Editing an antibody against a bacterial pleckstrin homology domain protein

The starting design is an antibody Fv that sits against a largely helical surface of a pleckstrin homology domain-containing protein from an unclassified Candidatus Epulonipiscium. All structures here are computed, and every outcome is a prediction about binding rather than a measurement.

Target: MFGLFGNNDGVFLSRGDFKNAEVDNYISYEDGEFVCFLIKSPDEEHCFTNKGYYRLKGTDLDRYEFNRHKLEDVEFELAGRFDGDVEVKFIIGGDKINVDINKAQSEQAKDLYKILYKLSSVQNFEEDDYSDVFEQFLDN

Starting design: VH: EVQLQQSGAELARPGASVKLSCKASGYTFTSGSMQWVKQRPGQGLEWIGAIYPSSGNARYIQNFKGKATLTADKSSSTAYMQLSSLASEDSAVYYCARIVLFSDSPSRNYWGQGTSVTVSS VL: DIVMTQSPASLSMAIGEKVTIRCITSTDSLFSVNWYQQKPGEPPKLLISETGKLQPGVPSRFSSSGYGTDFVFTIENMLSEDVADYYCLQKLLRLGTFGGGTKLEIK

Backbone model:
């Protein structure tokens, strides 16, 4: 009866499962754009690339570009008394985003959080800044 | 396997300049930055700055602006640091390092063997 | 530029004792800082990454904790092989800073 309200946790997909996310069908990737993180939640999907952030809610796709939309107030939180999740919160292009993630994947959530924090830490994001932030994904 | 091979020891007079090299192998040289670190005898580690081979841009800690000049040669996968107007306080071991943000892997946190610079009159 | 304050500058401990080293940063690190060990004549060796993970081959008696600007590095049950210099590093976008270092010796 009551478990439905606490069960909105997102799950990071492994790299082999990116094609299976619905959001992948809605994105026309740019040249040189690649997926870094993909989180599947019951009500929405979150896709982070080296160039931006996409949120799919039903059939509505929101797209944000790191070089055009200001990324601010990046936070990593343990959800209050409700066990089993962590939260990554941020503002992008003035919109508040909250990504709930299962606590079992808190390490992946920390990786996402650190990337978003680095992206938010400069006012004039440059090519060298991309090199610093995404370099763990480039030399594979 | 990733390797950072640094040039040999330098002995210089006060007021001179030296140019140290760091040859990288085992990864794509232009995919990230390379850092330089100073360590005086019996002292701690000091961050100098970083070179970004793809763009050729460098970033410096304030105390090393005007002292160190960082460059890279993409064709030889080699980074360079020139130290100018040498003084006794510049006598140190200088390391090149590849310290990748968010690196949890030893393969992405590499240090050269160090180059000793001795400034004596 | 980031300011990193590491303490103590030197520490003399008996075998089997607990070692505690602290670093305080001027800029939020948000999770942890990187911790390095350096033995004479060698380059620094990464022990614990900024995500808090022990590197391969690092014994479990090494650990770190902290959030925000205050970070602690711990060695449980010191061994003679732990005699070394220890450094924290915070590397943010474009710039990094080491702590001043801690010289660890056997009492």
């Amino acid at each position: 009866m009551f478990g439905l309200f606490g069960n909105n946790d997102g799950v990071f997909l492994s790299r082999g499962d990116f094609k299976n996310a619905e959001v992948d069908n809605y994105i026309s990737y740019e040249d040189g754009e690649f997926v870094c993180f993909l989180i599947k939640s019951p009500d929405e999907e979150h896709c982070f690339t080296n160039k931006g952030y996409y949120r799919l809610k039903g059939t509505d796709l929101d797209r944000y570009e790191f070089n055009r939309h200001k990324l601010e107030d990046v936070e990593f939180e343990l959800a209050g008394r409700f066990d089993g999740d962590v939260e990554v919160k941020f503002i992008i292009g003035g919109d508040k985003i909250n990504v709930d993630i299962n606590k079992a994947q808190s390490e992946q959530a920390k990786d996402l959080y650190k990337i978003l924090y680095k992206l938010s830490s400069v006012q004039n994001f440059e090519e060298d800044d991309y090199s610093d932030v995404f370099e763990q994904f480039l030399d594979n | 396997e990733v390797q950072l091979q640094q040039s040999g020891a330098e002995l210089a007079r006060p007021g001179a300049s030296v140019k140290l090299s760091c040859k990288a192998s085992g990864y794509t040289f232009t995919s990230g930055s390379m850092q330089w670190v100073k360590q005086r005898p019996g002292q701690g580690l000091e961050w100098i700055g970083a070179i970004y081979p793809s763009s050729g841009n460098a970033r410096y800690i304030q105390n090393f602006k005007g002292k160190a000049t960082l460059t890279a040669d993409k064709s030889s996968s080699t980074a360079y640091m020139q130290l100018s107007s040498l003084a006794s306080e510049d006598s140190a071991v200088y390391y090149c390092a590849r310290i990748v943000l968010f690196s949890d892997s030893p393969s992405r946190n590499y240090w050269g063997q160090g180059t000793s610079v001795t400034v004596s009159s | 530029d980031i300011v990193m304050t590491q303490s103590p500058a030197s520490l003399s401990m008996a075998i089997g004792e607990k070692v505690t080293i602290r670093c305080i940063t001027s800029t939020d690190s948000l999770f942890s800082v990187n911790w390095y060990q350096q033995k004479p004549g060698e380059p620094p060796k990464l022990l614990i990454s900024e995500t808090g993970k022990l590197q391969p081959g690092v014994p479990s008696r090494f650990s770190s904790s902290g959030y925000g600007t205050d970070f602690v590095f711990t060695i449980e049950n010191m061994l003679s092989e732990d005699v070394a210099d220890y450094y924290c590093l915070q590397k943010l976008l474009r710039l990094g800073t080491f702590g001043g270092g801690t010289k660890l010796e056997i009492k």

Binder residues are marked HC (heavy chain) or LC (light chain), and unmarked residues belong to the target. Numbering is sequential along each chain.

On an acidic stretch of the target, HC Tyr52, HC Ser55 and HC Asn57 supply hydrogen bonds to Asp128 and Asp132, while HC Arg59, HC Arg98 and LC Arg94 form salt bridges with Glu126, Glu135 and Asp129, respectively. On a neighboring helix, LC Leu30, LC Phe31 and HC Phe102 lie against residues from Tyr113 to Lys118, and LC Glu50 pairs with Lys114.

The first trial combines HC Ser31Val with LC Thr51Ser and is favored by the calculation, becoming the current lead. In CDR-H1, the serine only grazes the target, whereas valine rests against Glu135 and Leu138. In CDR-L2, a faint contact with Lys114 disappears. Nearby, the HC Gly32 backbone gains a hydrogen bond to Ser131. A nonpolar side chain beside Leu138 plausibly helps, but neither edit is tested alone.

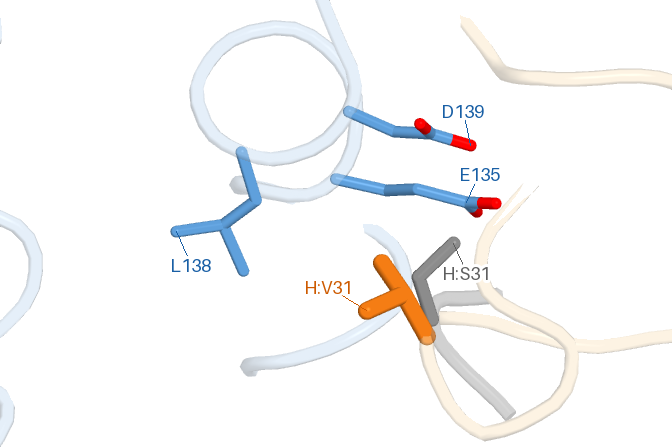
HC Ser31Val beside Glu135, Leu138 and Asp139, with the old side chain gray, the new one orange and target residues blue. Only one of the repeated predictions is pictured each time, with dashes for its possible hydrogen bonds; only those that persist from model to model count as bonds in the text.

Next comes HC Phe102Ile, which the calculation treats as neutral, so phenylalanine stays. Both side chains lie against Gln136 from CDR-H3, suggesting that an aliphatic group can serve here as well as a ring.

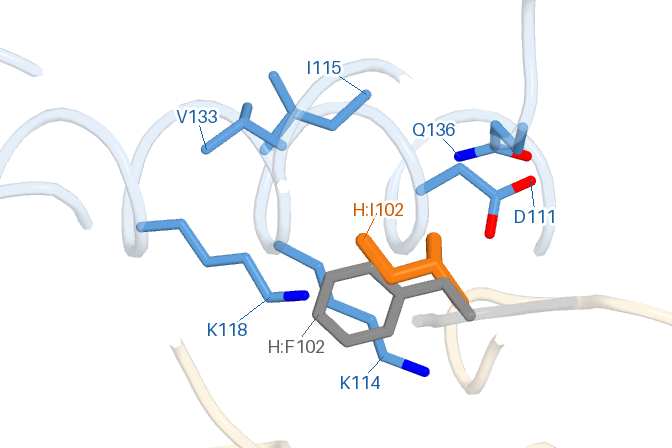
HC Phe102Ile among Asp111, Lys114, Ile115, Lys118 and Gln136.

HC Gly32Asp is strongly disfavored by the calculation and is dropped. The CDR-H1 glycine bonds to Ser131 through its backbone, but the aspartate variant cannot be placed reliably, so its contacts are unknown. Crowding, or repulsion from the acidic surface, could be responsible.

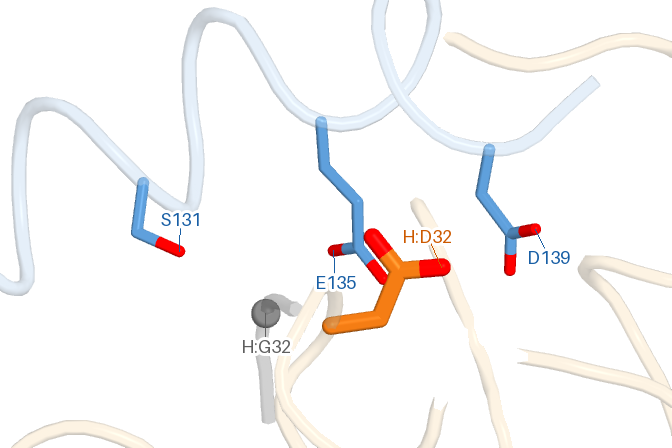
HC Gly32Asp, laid onto the earlier pose, near Ser131, Glu135 and Asp139.

The calculation disfavors the pairing of HC Val31Ile and HC Ser54Tyr, and neither is kept. Isoleucine meets Glu135 and Leu138 just as valine does, and position 54 in CDR-H2 has no lasting contact with either side chain. Elsewhere, the salt bridge from LC Glu50 to Lys114 is lost. The added bulk seems to buy little, though the cost cannot be assigned to one edit.

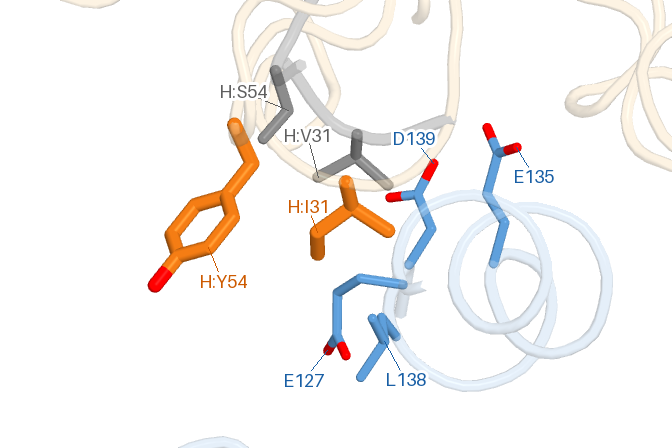
HC Val31Ile and HC Ser54Tyr, with Glu127, Glu135, Leu138 and Asp139.

HC Leu101Ile is favored and joins the current lead. This CDR-H3 residue goes from brushing Gln136 to making no consistent contact, so the benefit is probably indirect. Branching nearer the backbone may adjust the loop: HC Arg108 leaves Asp139 and gains a hydrogen bond to the Glu135 backbone, while HC Val31 now reaches Asp139.

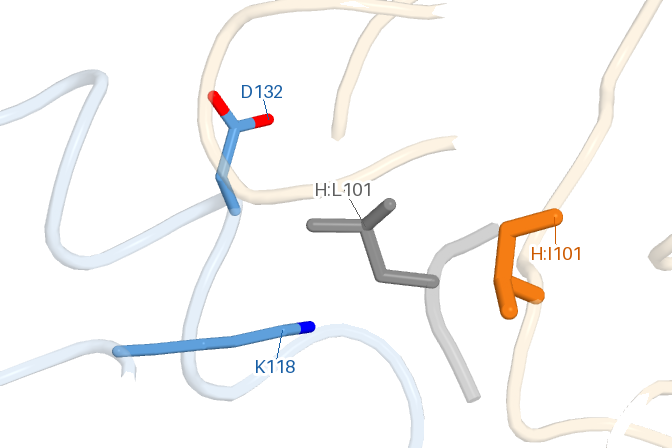
HC Leu101Ile, with Lys118 and Asp132.

In the same loop, HC Ser103Pro is disfavored, and serine remains. Proline adds a contact with Gln136 where serine has no stable partner, but a salt bridge between LC Lys91 and Glu135 disappears. Proline restricts the backbone and removes its amide hydrogen, which may cost more than the contact repays.

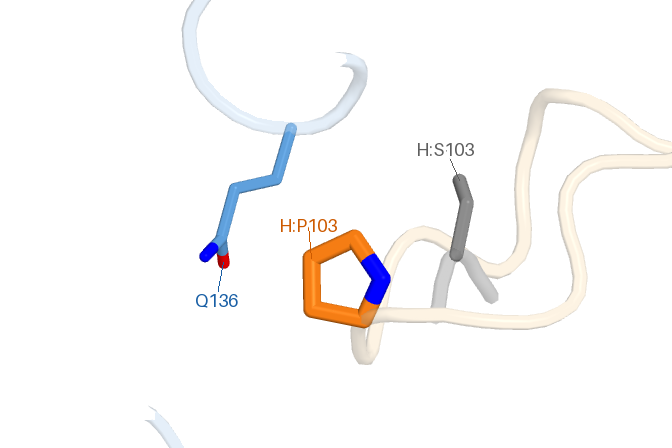
HC Ser103Pro beside Gln136, with the old binder laid onto the new pose.

A trial of HC Val31Ile with LC Ser29Lys is disfavored by the calculation and set aside. The direct partners are unchanged: Leu138 and Asp139 for HC position 31, and Tyr117 for LC position 29. Further along CDR-L1, however, LC Leu30 loses Phe76 and Tyr113, and LC Phe31 loses Lys114. Disturbing this largely nonpolar patch may explain the result, although either edit could contribute.

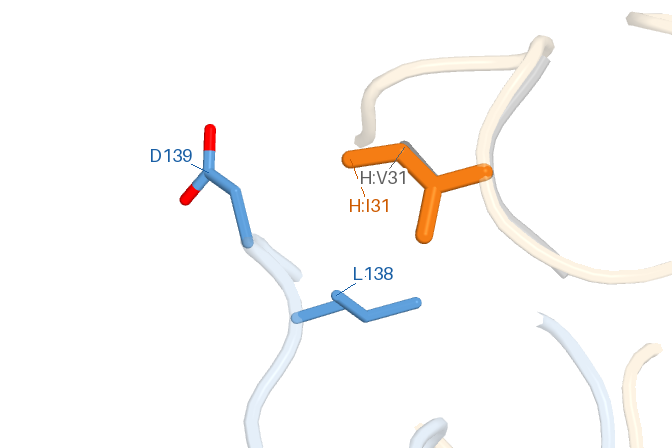
HC Val31Ile, one of the trial's two edits, beside Leu138 and Asp139.

The calculation disfavors LC Arg94Ile, leaving the current lead as it is. The CDR-L3 arginine forms a salt bridge with Asp129, whereas isoleucine only skims Glu127 and Asp132. The binder shifts, and HC Tyr52 and HC Ser55 lose their hold on Asp128, which new CDR-H2 contacts with Asp129 apparently fail to offset.

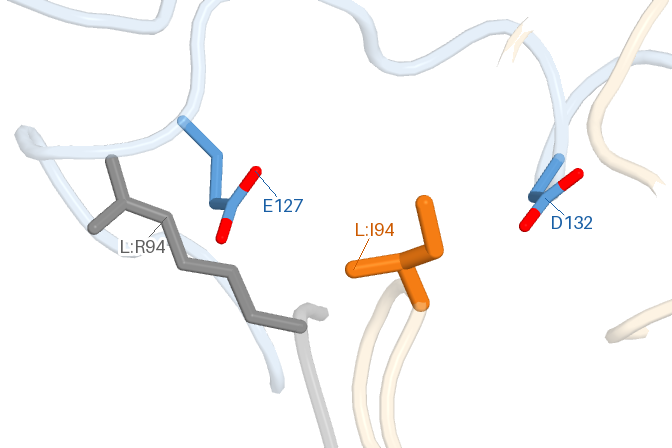
LC Arg94Ile near Glu127 and Asp132, with the old binder laid onto the new pose.

At the same position, LC Arg94Ala is favored by the calculation and is carried forward. Alanine also gives up the Asp129 salt bridge and just grazes Asp132, but the pose holds and LC Leu92 gains contact with Tyr117. The bridge is evidently dispensable, so isoleucine's problem is more likely its branched bulk than its lack of charge. A small residue may let the loop settle against the target.

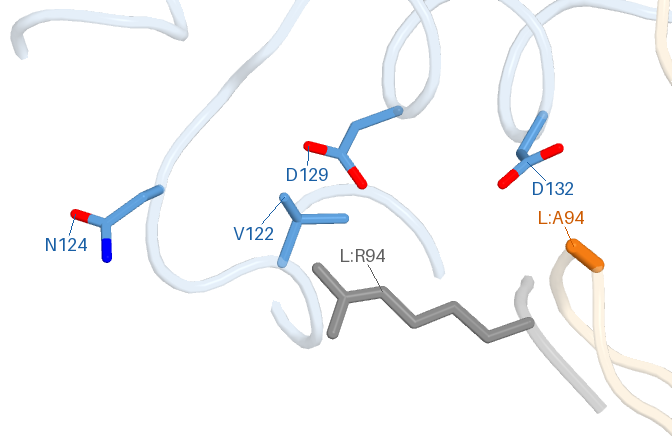
LC Arg94Ala, with Val122, Asn124, Asp129 and Asp132.

HC Tyr27Leu makes no clear difference to the calculation, and tyrosine is retained. The CDR-H1 ring lies against Asn140, which leucine hardly reaches. This contact with the target's last residue appears to contribute little.

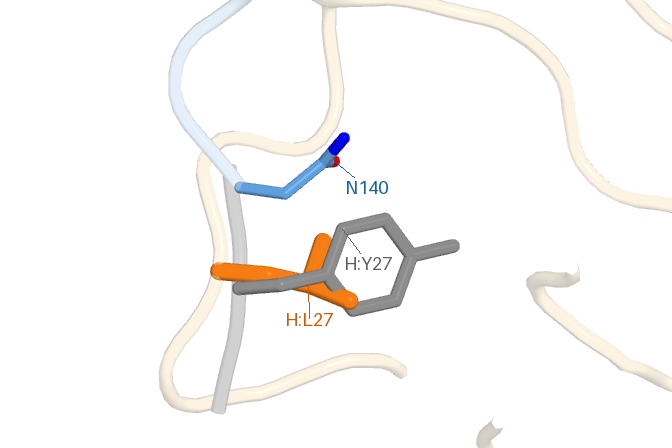
HC Tyr27Leu beside Asn140.

LC Ala94Arg together with LC Leu95Pro is disfavored, and both are discarded. Arginine bridges to Asp129 and Asp132, while position 95 stays clear of the target. The binder shifts, HC Arg59 loses its bridge to Asp132, and HC Arg108 loses its bond to the Gln136 backbone. The arginines may compete for one aspartate, though proline could also reshape CDR-L3.

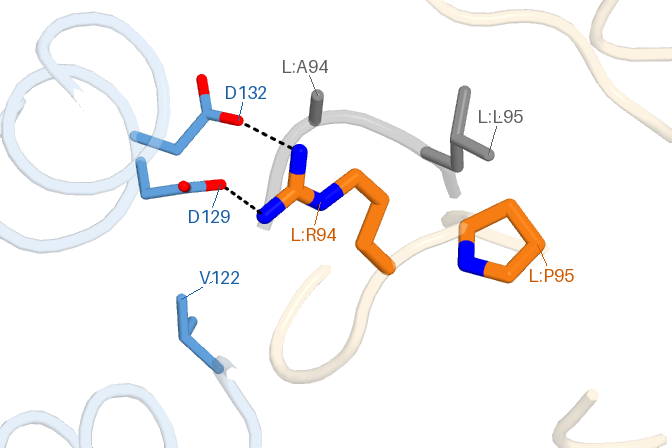
LC Ala94Arg and LC Leu95Pro near Val122, Asp129 and Asp132, with the old binder laid onto the new pose.

Combining LC Ser29Thr with LC Ala94Arg is disfavored by the calculation, so the current lead stands. Threonine keeps serine's contact with Tyr117, and arginine regains Asp129. HC Arg59 trades Asp132 for Glu126, and LC Leu92 loses the Tyr117 contact that arrived with alanine. This fits a preference for a small residue at LC position 94, without excluding a cost from threonine.

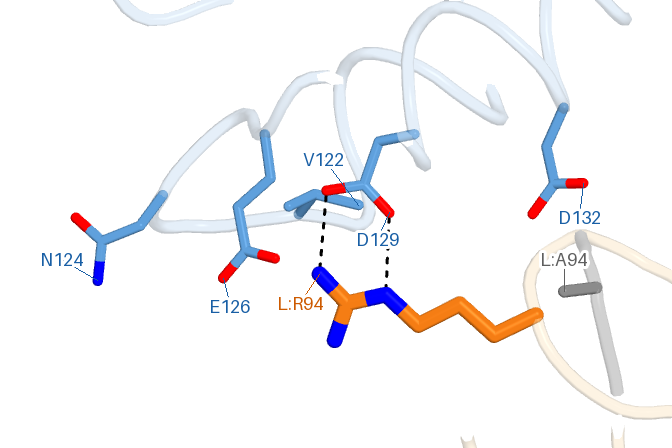
LC Ala94Arg, one of the trial's two edits, with Glu126, Asp129 and Asp132.

The calculation strongly disfavors HC Arg59Tyr, and arginine stays. From CDR-H2 it bridges to both Asp129 and Asp132, whereas the uncharged tyrosine merely leans on Glu127. The pose moves, breaking the contacts of HC Tyr52 and HC Ser55 with Asp128 and of HC Val31 with Leu138. This positive charge seems to anchor the heavy chain.

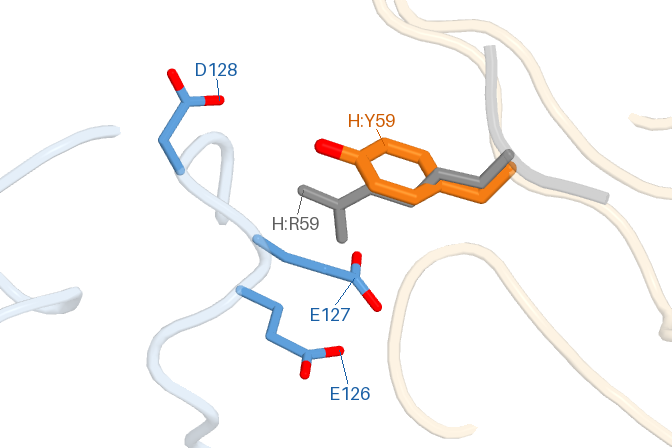
HC Arg59Tyr near Glu126, Glu127 and Asp128, with the old binder laid onto the new pose.

HC Ser33Lys is disfavored by the calculation and is not adopted. The CDR-H1 serine scarcely meets Asp132, while lysine presses against it and forms salt bridges with both Asp132 and Glu135. These contacts do not explain the outcome, although stripping water from a partly buried charge can be costly.

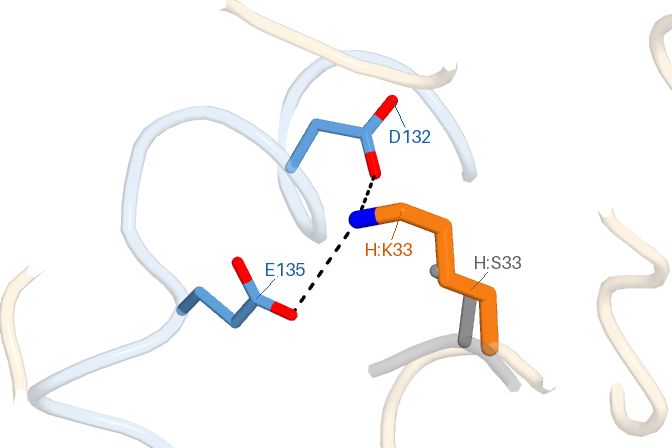
HC Ser33Lys beside Asp132 and Glu135.

The best design overall carries HC Ser31Val, HC Leu101Ile, LC Thr51Ser and LC Arg94Ala. The calculation strongly favors it over the start, with moderate confidence in the modelled interface.

Final design: VH: EVQLQQSGAELARPGASVKLSCKASGYTFTVGSMQWVKQRPGQGLEWIGAIYPSSGNARYIQNFKGKATLTADKSSSTAYMQLSSLASEDSAVYYCARIVIFSDSPSRNYWGQGTSVTVSS VL: DIVMTQSPASLSMAIGEKVTIRCITSTDSLFSVNWYQQKPGEPPKLLISESGKLQPGVPSRFSSSGYGTDFVFTIENMLSEDVADYYCLQKLLALGTFGGGTKLEIK

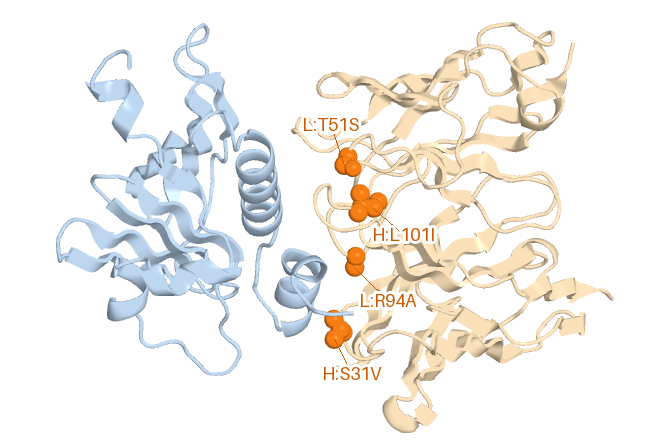
The final complex, with the target pale blue, the binder pale orange and side chains that differ from the start as orange spheres.

Against this target, the predictions favor a well-placed positive charge amid hydrogen-bond donors on the acidic stretch: HC Arg59 at Asp129 and Asp132, supported by HC Tyr52, HC Ser55 and HC Asn57 around Asp128. The best model also has HC Arg108 bonding to the backbone of Glu135 and Gln136, and LC Glu50 pairing with Lys114. Nonpolar side chains carry much of the rest, with LC Leu30, LC Phe31 and LC Leu92 covering Phe76, Tyr113 and Tyr117, HC Val31 meeting Leu138, and phenylalanine or isoleucine at HC position 102 meeting Gln136.

The predictions also favor isoleucine at HC position 101 and small residues at HC positions 32 and 33 and LC position 94. They argue against aspartate at HC position 32, proline at HC position 103, giving up HC Arg59, and adding positive charges simply because an acidic partner is within reach.